# Fitting a minibinder to a haloacid dehalogenase

The surface that this binder covers on its target, a haloacid dehalogenase from Bacillota, is made of helices and neighbouring loops, where nonpolar side chains lie among charged ones. The binder, a 94-residue miniprotein, meets it mainly with its third and fourth helices. Every complex described here is a computer model, and every binding outcome is a prediction rather than a measurement.

Target sequence: MSKVILFDLDGTLLPMDTDLFVKNYIQKLGSRVSHILDPHEFTKALLAGTDAMIRNLEEEKTNEQVFTESFLSLVNLNKEEIWPTLDKFYEETFPTLNYLTEPTPVAKKVVEEAVNQGYRIVIATNPLFPKAAIYERLRWAGINELTFDIVTVYEESVYTKPHVEYYRNICHRLEVKPEDCIMVGNDKQEDMSASQIGMKTFLVHGYVIDRGEPNYPINDEGTLEQLYDKLKGKLGIFAREID

Starting binder sequence: MDVIERLRELAEKINNSPLRSLVELLIYYAEVIEKRKNNDDDDDDDDDEYDDYEFDIFSYFLWQFIRRLASAGEDDQEKAREILDILLELLGIR

Backbone model:
Amino acid sequence: MSKVILFDLDGTLLPMDTDLFVKNYIQKLGSRVSHILDPHEFTKALLAGTDAMIRNLEEEKTNEQVFTESFLSLVNLNKEEIWPTLDKFYEETFPTLNYLTEPTPVAKKVVEEAVNQGYRIVIATNPLFPKAAIYERLRWAGINELTFDIVTVYEESVYTKPHVEYYRNICHRLEVKPEDCIMVGNDKQEDMSASQIGMKTFLVHGYVIDRGEPNYPINDEGTLEQLYDKLKGKLGIFAREID
Amino acid sequence: MDVIERLRELAEKINNSPLRSLVELLIYYAEVIEKRKNNDDDDDDDDDEYDDYEFDIFSYFLWQFIRRLASAGEDDQEKAREILDILLELLGIR
């Protein structure tokens, strides 16, 4: 019997073309900092910091610390010279990007049904983004007032997808076995890699990301509406044991 | 050895076909950028500078490359990270 559901956000609970969103996000962020940092230098530092987070498997630093150290090593600014501008971007500009998403009331129905059945809930993003950006997207999805056991954000995470350490860390924090978890996502590599440690997997249709390889097991799949129906009906991987 | 030749040598050693295809696309844009950066430092002629459109496309595919290489096998990861270092240096040049 599964006890935890991990939900990806972008392209899963919040339908969107993730590639289009990221393109606009990087462009808007670069434009916002252009008065203090050349956009090409900014983008280089942003991408290098992202790579540093993805490569890191050490537990001593959060993803935020890894990113910040890498980013600042590549620009001729200290943190106090640029972070206030980044903070204003997340307060003022990032919220305007919601037009690139396609929110659905089905997301809330899925999460509420899982909670009503006694599942613990994780919002299992790839934790490359600040808390402010993640919680704004929870608001767009209509689920920001719900309670979650974990929301992965870069300020508090030490691993990234698709590393097994990311999924093991979540299991450790919740004191559960991977076989008691279901990972629900849209990315055939980053999300379905949860199967490597024995989590059950569900691929949400609409905005599937396929990076080519590796090909991980997918236990079930469908639209968010089909996910809701299967969860509500306790079908397949959502079947509940009678003690 | 020039930057583009080095990139092509590394790309030929990538085993993962989807990853190699992305690298080949990145090399195409890197070549365009490299050619334009060396033509004139003191003119505003479009032929002498990065096209912002091409920089945006290059940056976008570089983001995709970073996300995809994390799933690659260990042998491809070593080669892909050298490629990434080269491409990031090109991205930071005007």
């Amino acid at each position: 019997m599964s006890k935890v559901i991990l939900f990806d956000l972008d392209g899963t609970l919040l339908p969107m073309d993730t590639d289009l969103f990221v393109k606009n996000y990087i462009q808007k962020l670069g434009s916002r900092v252009s008065h203090i940092l050349d956009p090409h230098e900014f983008t280089k530092a942003l991408l290098a910091g992202t790579d540093a987070m993805i490569r890191n498997l050490e537990e001593e630093k959060t993803n935020e610390q890894v990113f910040t150290e890498s980013f600042l090593s590549l620009v001729n600014l200290n943190k106090e010279e640029i972070w206030p501008t980044l903070d204003k971007f997340y307060e003022e500009t990032f919220p305007t990007l919601n037009y690139l998403t396609e929110p659905t009331p089905v997301a809330k129905k899925v999460v509420e049904e899982a909670v009503n059945q006694g599942y613990r809930i994780v919002i299992a993003t790839n934790p490359l983004f600040p808390k402010a950006a993640i919680y704004e997207r929870l608001r767009w999805a209509g689920i920001n007032e719900l309670t979650f056991d974990i929301v992965t954000v870069y300020e508090e995470s030490v691993y990234t997808k698709p590393h097994v350490e990311y999924y093991r860390n979540i299991c450790h924090r919740l004191e559960v076995k991977p076989e008691d978890c279901i990972m629900v996502g849209n990315d055939k590599q980053e999300d379905m890699s949860a199967s490597q440690i024995g989590m059950k997997t569900f691929l949400v249709h609409g905005y599937v990301i396929d990076r080519g390889e590796p090909n991980y097991p997918i236990n079930d799949e469908g639209t968010l509406e089909q996910l809701y129906d299967k969860l509500k009906g306790k079908l397949g991987i959502f079947a509940r044991e009678i003690d | 050895m020039d930057v583009i030749e080095r990139l092509r040598e590394l790309a030929e050693k990538i085993n993962n076909s989807p990853l190699r295809s992305l690298v080949e696309l990145l090399i195409y844009y890197a070549e365009v950028i490299e050619k334009r950066k060396n033509n004139d430092d003191d003119d505003d002629d479009d032929d002498d500078e990065y096209d912002d459109y091409e920089f945006d496309i290059f940056s976008y595919f570089l983001w995709q490359f970073i996300r995809r290489l994390a799933s690659a096998g260990e042998d491809d990861q070593e080669k892909a990270r050298e490629i990434l270092d080269i491409l990031l240096e090109l991205l930071g040049i005007r």

Each trial makes one replacement in the parent, meaning the best design up to that point.

## Trial 1: Position 89

How does predicted affinity change with tryptophan in place of the binder's Glu89?

Prediction: It falls. Glu89, in the fourth helix, forms a salt bridge with the target's Lys44, whereas tryptophan only grazes that lysine. The ring seems to give up a charge pair and gain little in return.

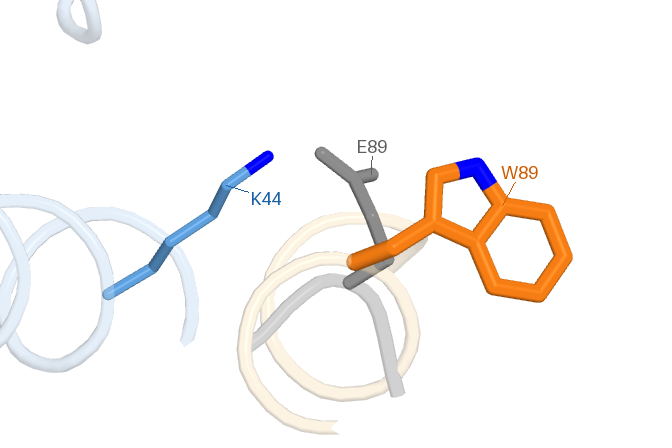
Tryptophan (orange) in place of Glu89 (gray) beside the target's Lys44 (blue), the colours used in every close-up. Here and below, any dashes link polar atoms that lie close in one sampled model; the text counts only contacts that most of the models share.

## Trial 2: Position 60

Is the variant with arginine in place of Tyr60 a downgrade from the parent?

Prediction: Yes, a downgrade. From the third helix, Tyr60 hydrogen-bonds to the target's Asp19 and rests against both Asp19 and Lys23. Arginine keeps only the contact with Lys23, so its positive charge may be poorly placed, beside a lysine and without an acidic partner.

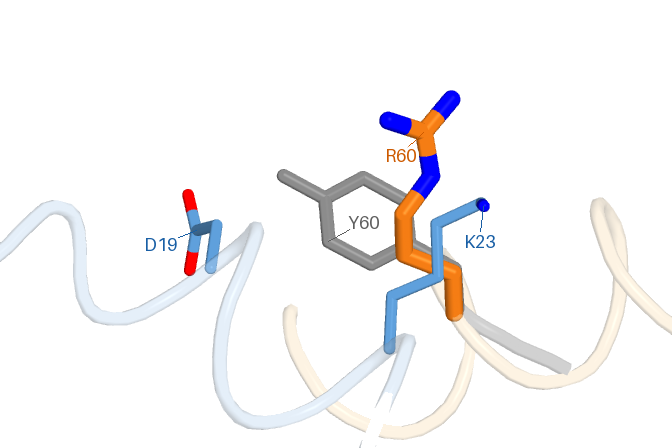
Arginine in place of Tyr60, with the target's Asp19 and Lys23.

## Trial 3: Position 88

Is modelled binding preserved, improved or reduced with valine in place of Leu88?

Prediction: Greatly reduced. Leu88, in the fourth helix, nestles against the target's Lys44 and Ala48. The valine variant yields no reliable bound arrangement, so its contacts cannot be read. Valine is shorter and less suited to helices, and either could matter.

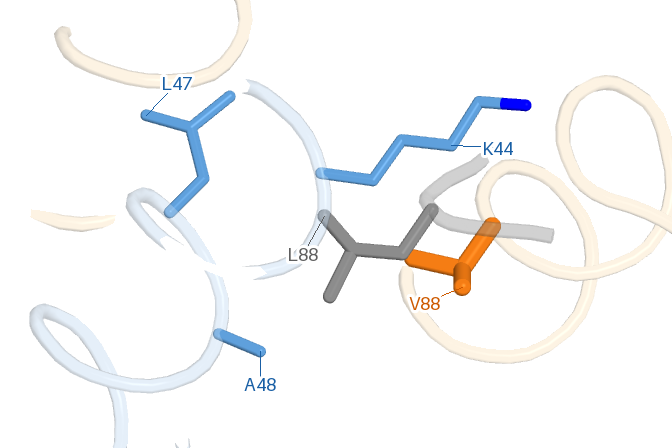
Valine in place of Leu88, with the target's Lys44, Leu47 and Ala48.

## Trial 4: Position 88

Is aspartate in place of Leu88 deleterious to predicted binding?

Prediction: Yes, severely. Aspartate makes no lasting contact with the target, despite the nearby Lys44. Elsewhere, the binder's Asn16 loses its hydrogen bond to the target's Glu213, while Trp63 parts from the target's Phe129 and Leu84 from its Asp51. Together with valine, this suggests that the site needs leucine's nonpolar reach.

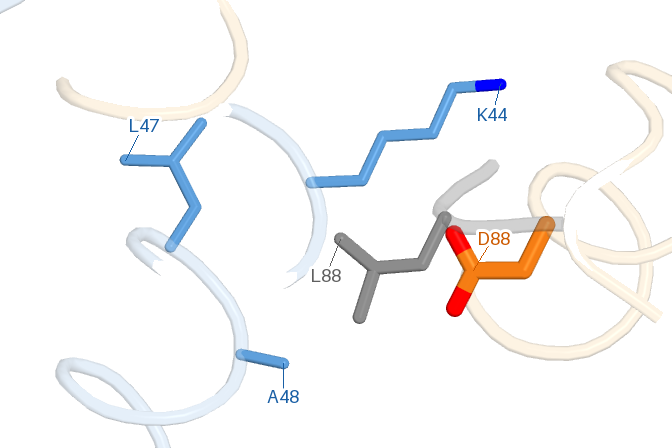
Aspartate in place of Leu88, with the target's Lys44, Leu47 and Ala48.

## Trial 5: Position 70

What happens to predicted affinity with valine in place of Ala70?

Prediction: It holds steady. Ala70, in the third helix, touches the target's Pro162, and valine reaches Ile54 as well. There appears to be room for a slightly larger nonpolar group, but no clear reward, and the parent keeps alanine.

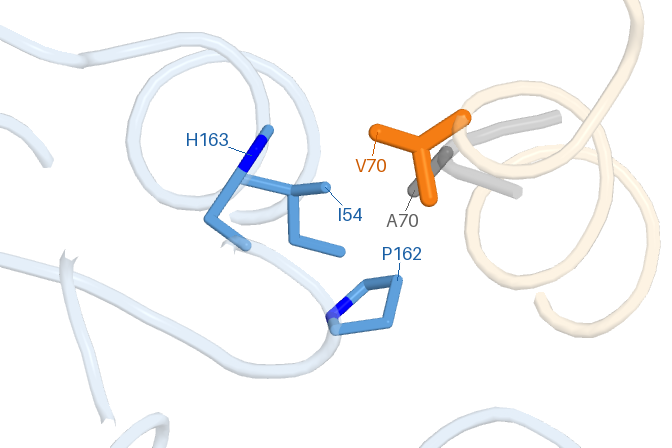
Valine in place of Ala70, with the target's Ile54, Pro162 and His163.

## Trial 6: Position 84

Should histidine in place of Leu84 be considered a step down from the parent?

Prediction: Yes, a large one. Both side chains lie against the target's Asp51 from the fourth helix, so the contacts do not explain the drop. A flat, polar ring may fit this space less well than leucine.

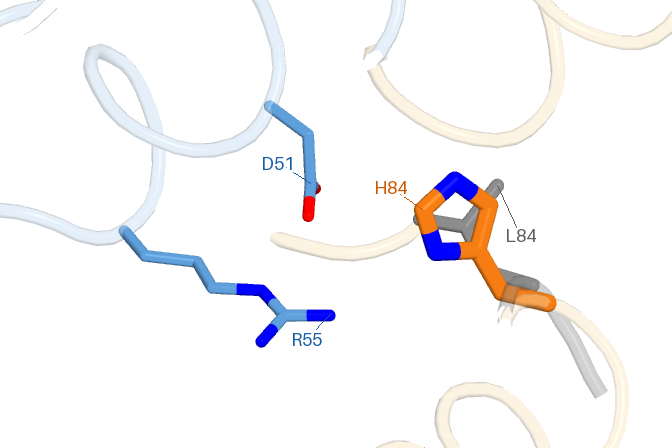
Histidine in place of Leu84, with the target's Asp51 and Arg55.

## Trial 7: Position 62

Does proline in place of Leu62 preserve, improve or reduce computed binding?

Prediction: It reduces it sharply. Leu62 makes a nonpolar contact with the target's Leu47, and with proline the complex cannot be modelled with confidence. Proline lacks the amide hydrogen that a helix uses for backbone hydrogen bonding, so it probably distorts the third helix, which supplies much of the interface.

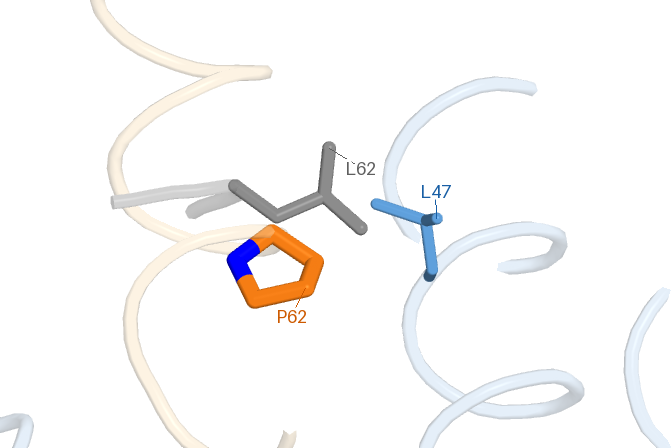
Proline in place of Leu62, with the target's Leu47.

## Trial 8: Position 60

Does leucine in place of Tyr60 harm modelled binding?

Prediction: No, it is advantageous. Leucine gives up tyrosine's hydrogen bond to the target's Asp19 but stays against that residue, and it now meets the target's Val22. A snug nonpolar fit seems worth more here than the hydrogen bond. This variant becomes the parent.

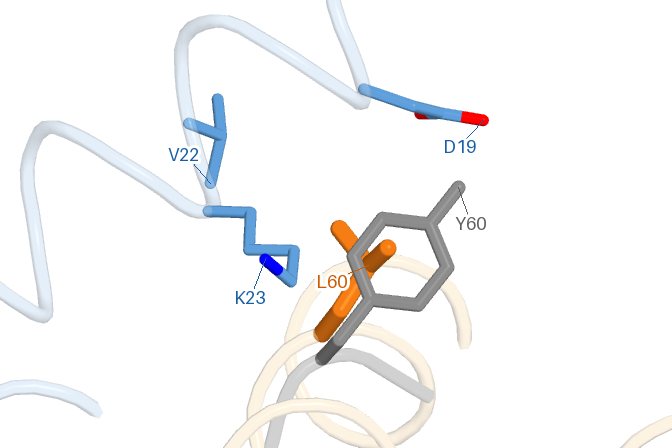
Leucine in place of Tyr60, with the target's Asp19, Val22 and Lys23.

## Trial 9: Position 63

How does predicted affinity respond to tyrosine in place of Trp63?

Prediction: It falls. Trp63, in the third helix, spans the target's Val22, Leu47, Thr50 and Phe129, while tyrosine reaches only Val22 and Leu47. The binder's Ile66 picks up Thr50 and its Asn16 touches the target's Glu213, but these gains apparently cannot replace the broad indole ring in a largely nonpolar pocket.

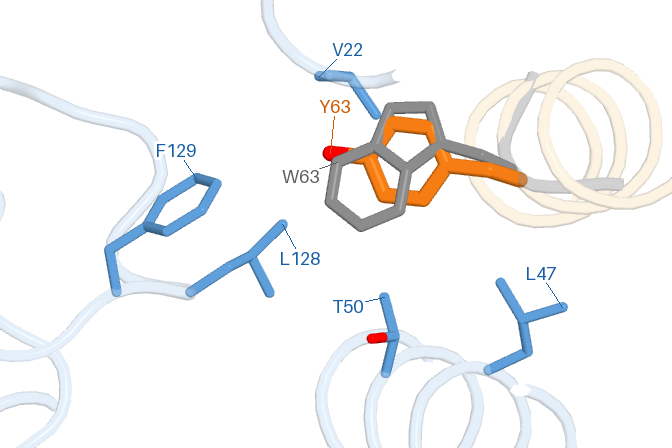
Tyrosine in place of Trp63, with the target's Val22, Leu47, Thr50 and Phe129.

## Trial 10: Position 81

Is the variant with histidine in place of Arg81 a downgrade?

Prediction: No, essentially a lateral move. Arg81, in the fourth helix, forms a salt bridge with the target's Asp51 but also lies against the like-charged Arg55. Histidine hydrogen-bonds to both, and the binder's Ile66 gains contact with the target's Thr50. Losing an attraction and a repulsion together may roughly cancel out. Arginine stays.

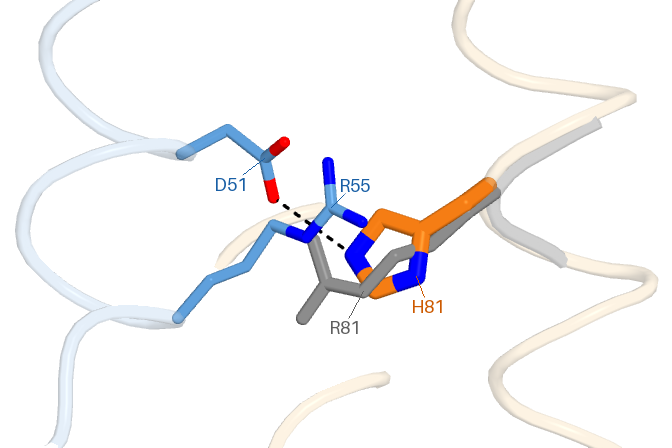
Histidine in place of Arg81, with the target's Asp51 and Arg55.

## Trial 11: Position 70

Is predicted binding preserved, improved or reduced with glutamate in place of Ala70?

Prediction: Greatly reduced. Glutamate leaves the target's Pro162 and lies against Ile54, Arg55 and His163 without forming a salt bridge. The binder's Leu88 also loses a contact with the target's Leu47. Since valine is tolerated, the likely problem is a longer, charged group in a spot suited to small nonpolar ones.

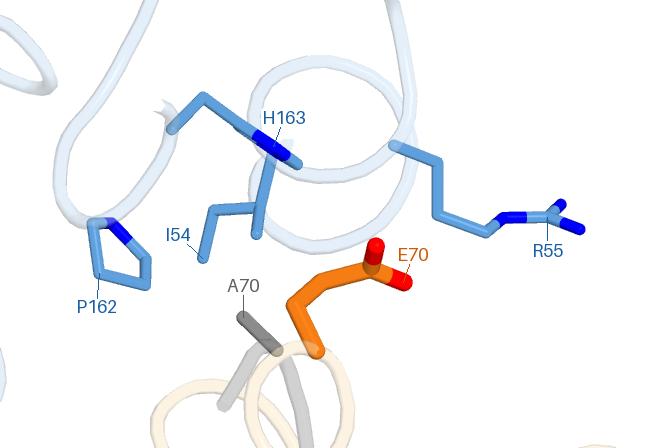
Glutamate in place of Ala70, with the target's Ile54, Arg55, Pro162 and His163.

## Trial 12: Position 71

Is leucine in place of Ser71 deleterious to computed binding?

Prediction: No, it is beneficial. Ser71, in the third helix, only brushes the target's Pro162, Gln189, Glu213 and Pro214. Leucine settles against Pro162, Gln189, Arg211 and Pro214. Filling this space between loops apparently outweighs the loss of a hydrogen bond from the binder's Arg68 to the backbone of the target's Arg211. The variant, carrying Leu60 and Leu71, becomes the parent.

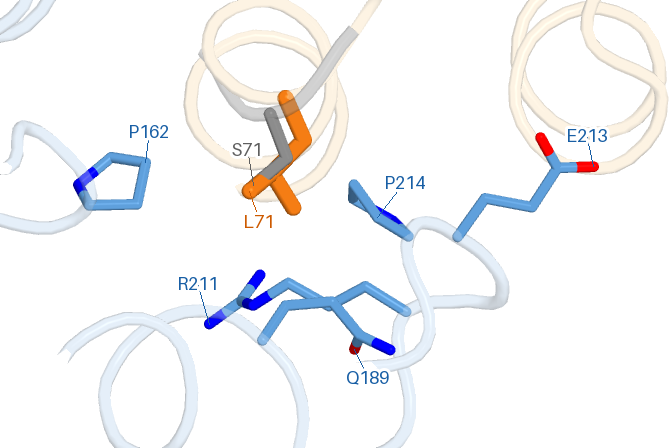
Leucine in place of Ser71, with the target's Pro162, Gln189, Arg211 and Pro214.

## Trial 13: Position 51

How does predicted affinity change with alanine in place of the binder's Asp51?

Prediction: It holds steady. This loop residue, distinct from the target's Asp51, has no persistent contact with the target as either aspartate or alanine. That probably explains why its charge matters so little. The parent is unchanged.

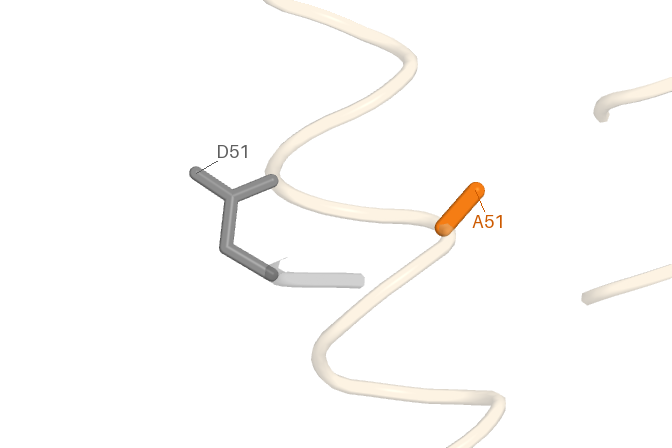
Alanine in place of the binder's Asp51, with the old binder overlaid on the new pose and no target residue near enough to draw.

## Trial 14: Position 64

Does lysine in place of Gln64 count as a downgrade from the parent?

Prediction: No, the two are about level. Gln64, in the third helix, hydrogen-bonds to the target's Asp19, and lysine forms a salt bridge there instead. The binder's Arg68 also regains its hydrogen bond to the target's Arg211 backbone. Either polar partner seems to satisfy Asp19, and glutamine is retained.

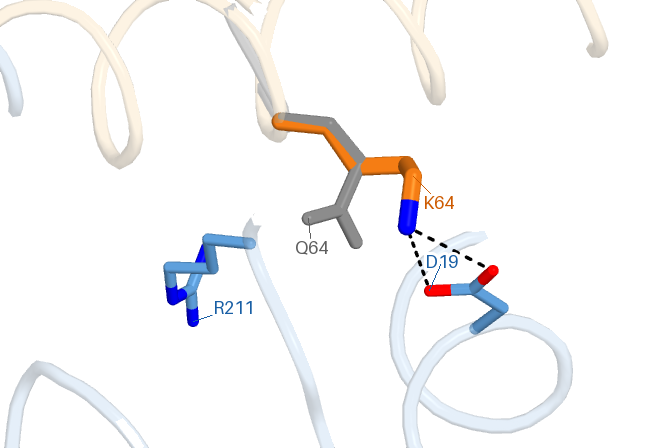
Lysine in place of Gln64, with the target's Asp19 and Arg211.

## Trial 15: Position 55

Does lysine in place of Phe55 leave modelled binding preserved, improved or reduced?

Prediction: Preserved. Phe55, early in the third helix, leans on the target's His40 and Thr43, while lysine keeps only His40. The ring's extra contact appears to contribute little, although the parent keeps phenylalanine.

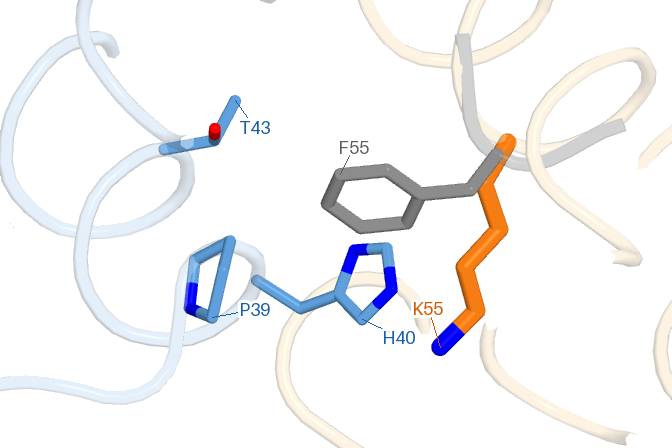
Lysine in place of Phe55, with the target's Pro39, His40 and Thr43.

## Trial 16: Position 71

Is glutamate in place of Leu71 detrimental to predicted binding?

Prediction: Yes, strongly. Glutamate still touches the target's Pro162, Gln189 and Pro214 but loses Arg211, although the binder's Arg68 recovers its hydrogen bond to that residue's backbone. A carboxylate is probably costly between prolines and near the target's Glu190 and Glu213. Serine, leucine and glutamate together point to a preference for nonpolar bulk.

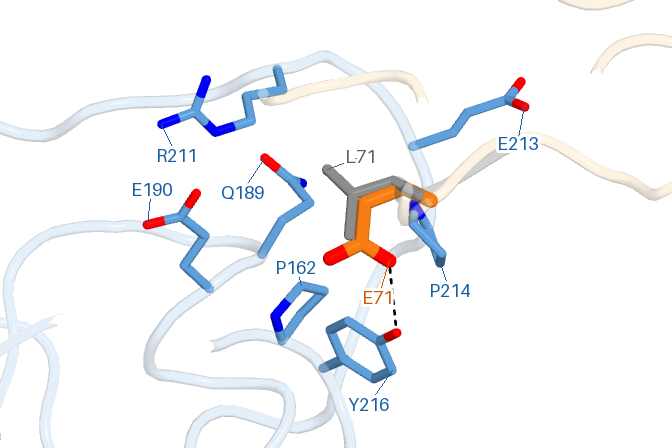
Glutamate in place of Leu71, with the target's Pro162, Gln189, Glu190, Arg211, Glu213 and Pro214.

## Trial 17: Position 60

What becomes of predicted affinity with glutamine in place of Leu60?

Prediction: It falls. In this parent, Leu60 touches the target's Asp19, Val22 and Lys23, whereas glutamine keeps only Lys23. Further along, the binder's Leu84 parts from the target's Asp51, Leu88 from Ala48, and Glu89 from its salt bridge with Lys44, while the binder's Ile93 gains His40 and Lys44. Like arginine, glutamine misses Val22, supporting the idea that this site prefers a nonpolar side chain.

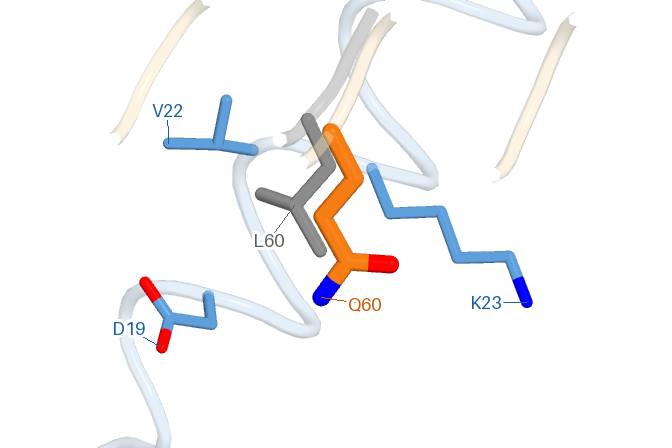
Glutamine in place of Leu60, with the target's Asp19, Val22 and Lys23.

## Trial 18: Position 91

Is the variant with methionine in place of Leu91 a step down?

Prediction: No, a sideways step. Leu91, in the fourth helix, rests against the target's Thr43 and Lys44, and methionine extends to Leu47 too. The binder's Ile66 gains the target's Thr50, while its Arg94 loses the target's Asp38. Both nonpolar side chains seem to serve, and leucine remains.

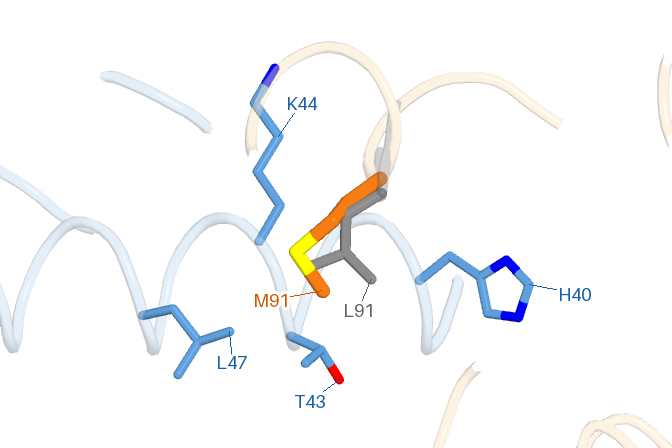
Methionine in place of Leu91, with the target's Thr43, Lys44 and Leu47.

## What this target wants

The best design carries leucine in place of Tyr60 and leucine in place of Ser71. It is predicted to bind far better than the starting design, and its interface is modelled with confidence.

Final binder sequence: MDVIERLRELAEKINNSPLRSLVELLIYYAEVIEKRKNNDDDDDDDDDEYDDYEFDIFSLFLWQFIRRLALAGEDDQEKAREILDILLELLGIR

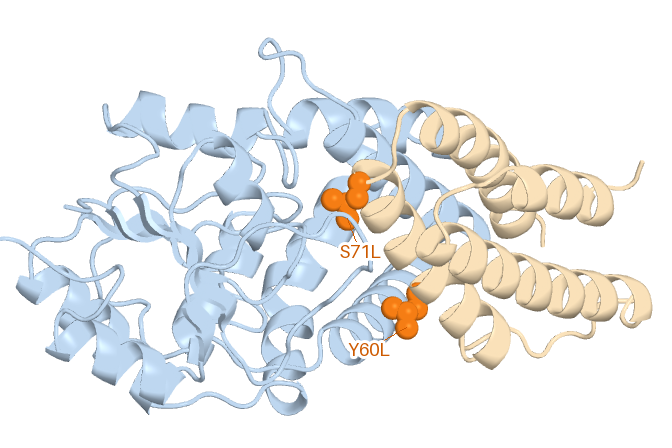
The final complex, with the target in pale blue, the binder in pale orange and the side chains that differ from the start as orange spheres.

The predictions favor well-fitted nonpolar side chains along the binder's third and fourth helices. In the third, these are Leu60 against the target's Val22, Leu62 against Leu47, the large ring of Trp63 reaching Thr50 and Phe129, and Leu71 between Pro162 and Pro214. Position 70 suits a small nonpolar residue. In the fourth, leucine is preferred at positions 84 and 88, and either leucine or methionine at 91.

Among polar contacts, the predictions favor keeping Glu89 paired with the target's Lys44. They accept glutamine or lysine at position 64 and arginine or histidine at 81, and positions 51 and 55 tolerate the replacements tried. The binder's Arg67 bridges to the target's Glu190, but its importance is untested.

The models disfavor proline within the third helix, acidic residues at 70, 71 and 88, arginine or glutamine at 60, histidine at 84, and smaller side chains at 63 and 88. On this surface, they reward nonpolar fit even at the price of a hydrogen bond.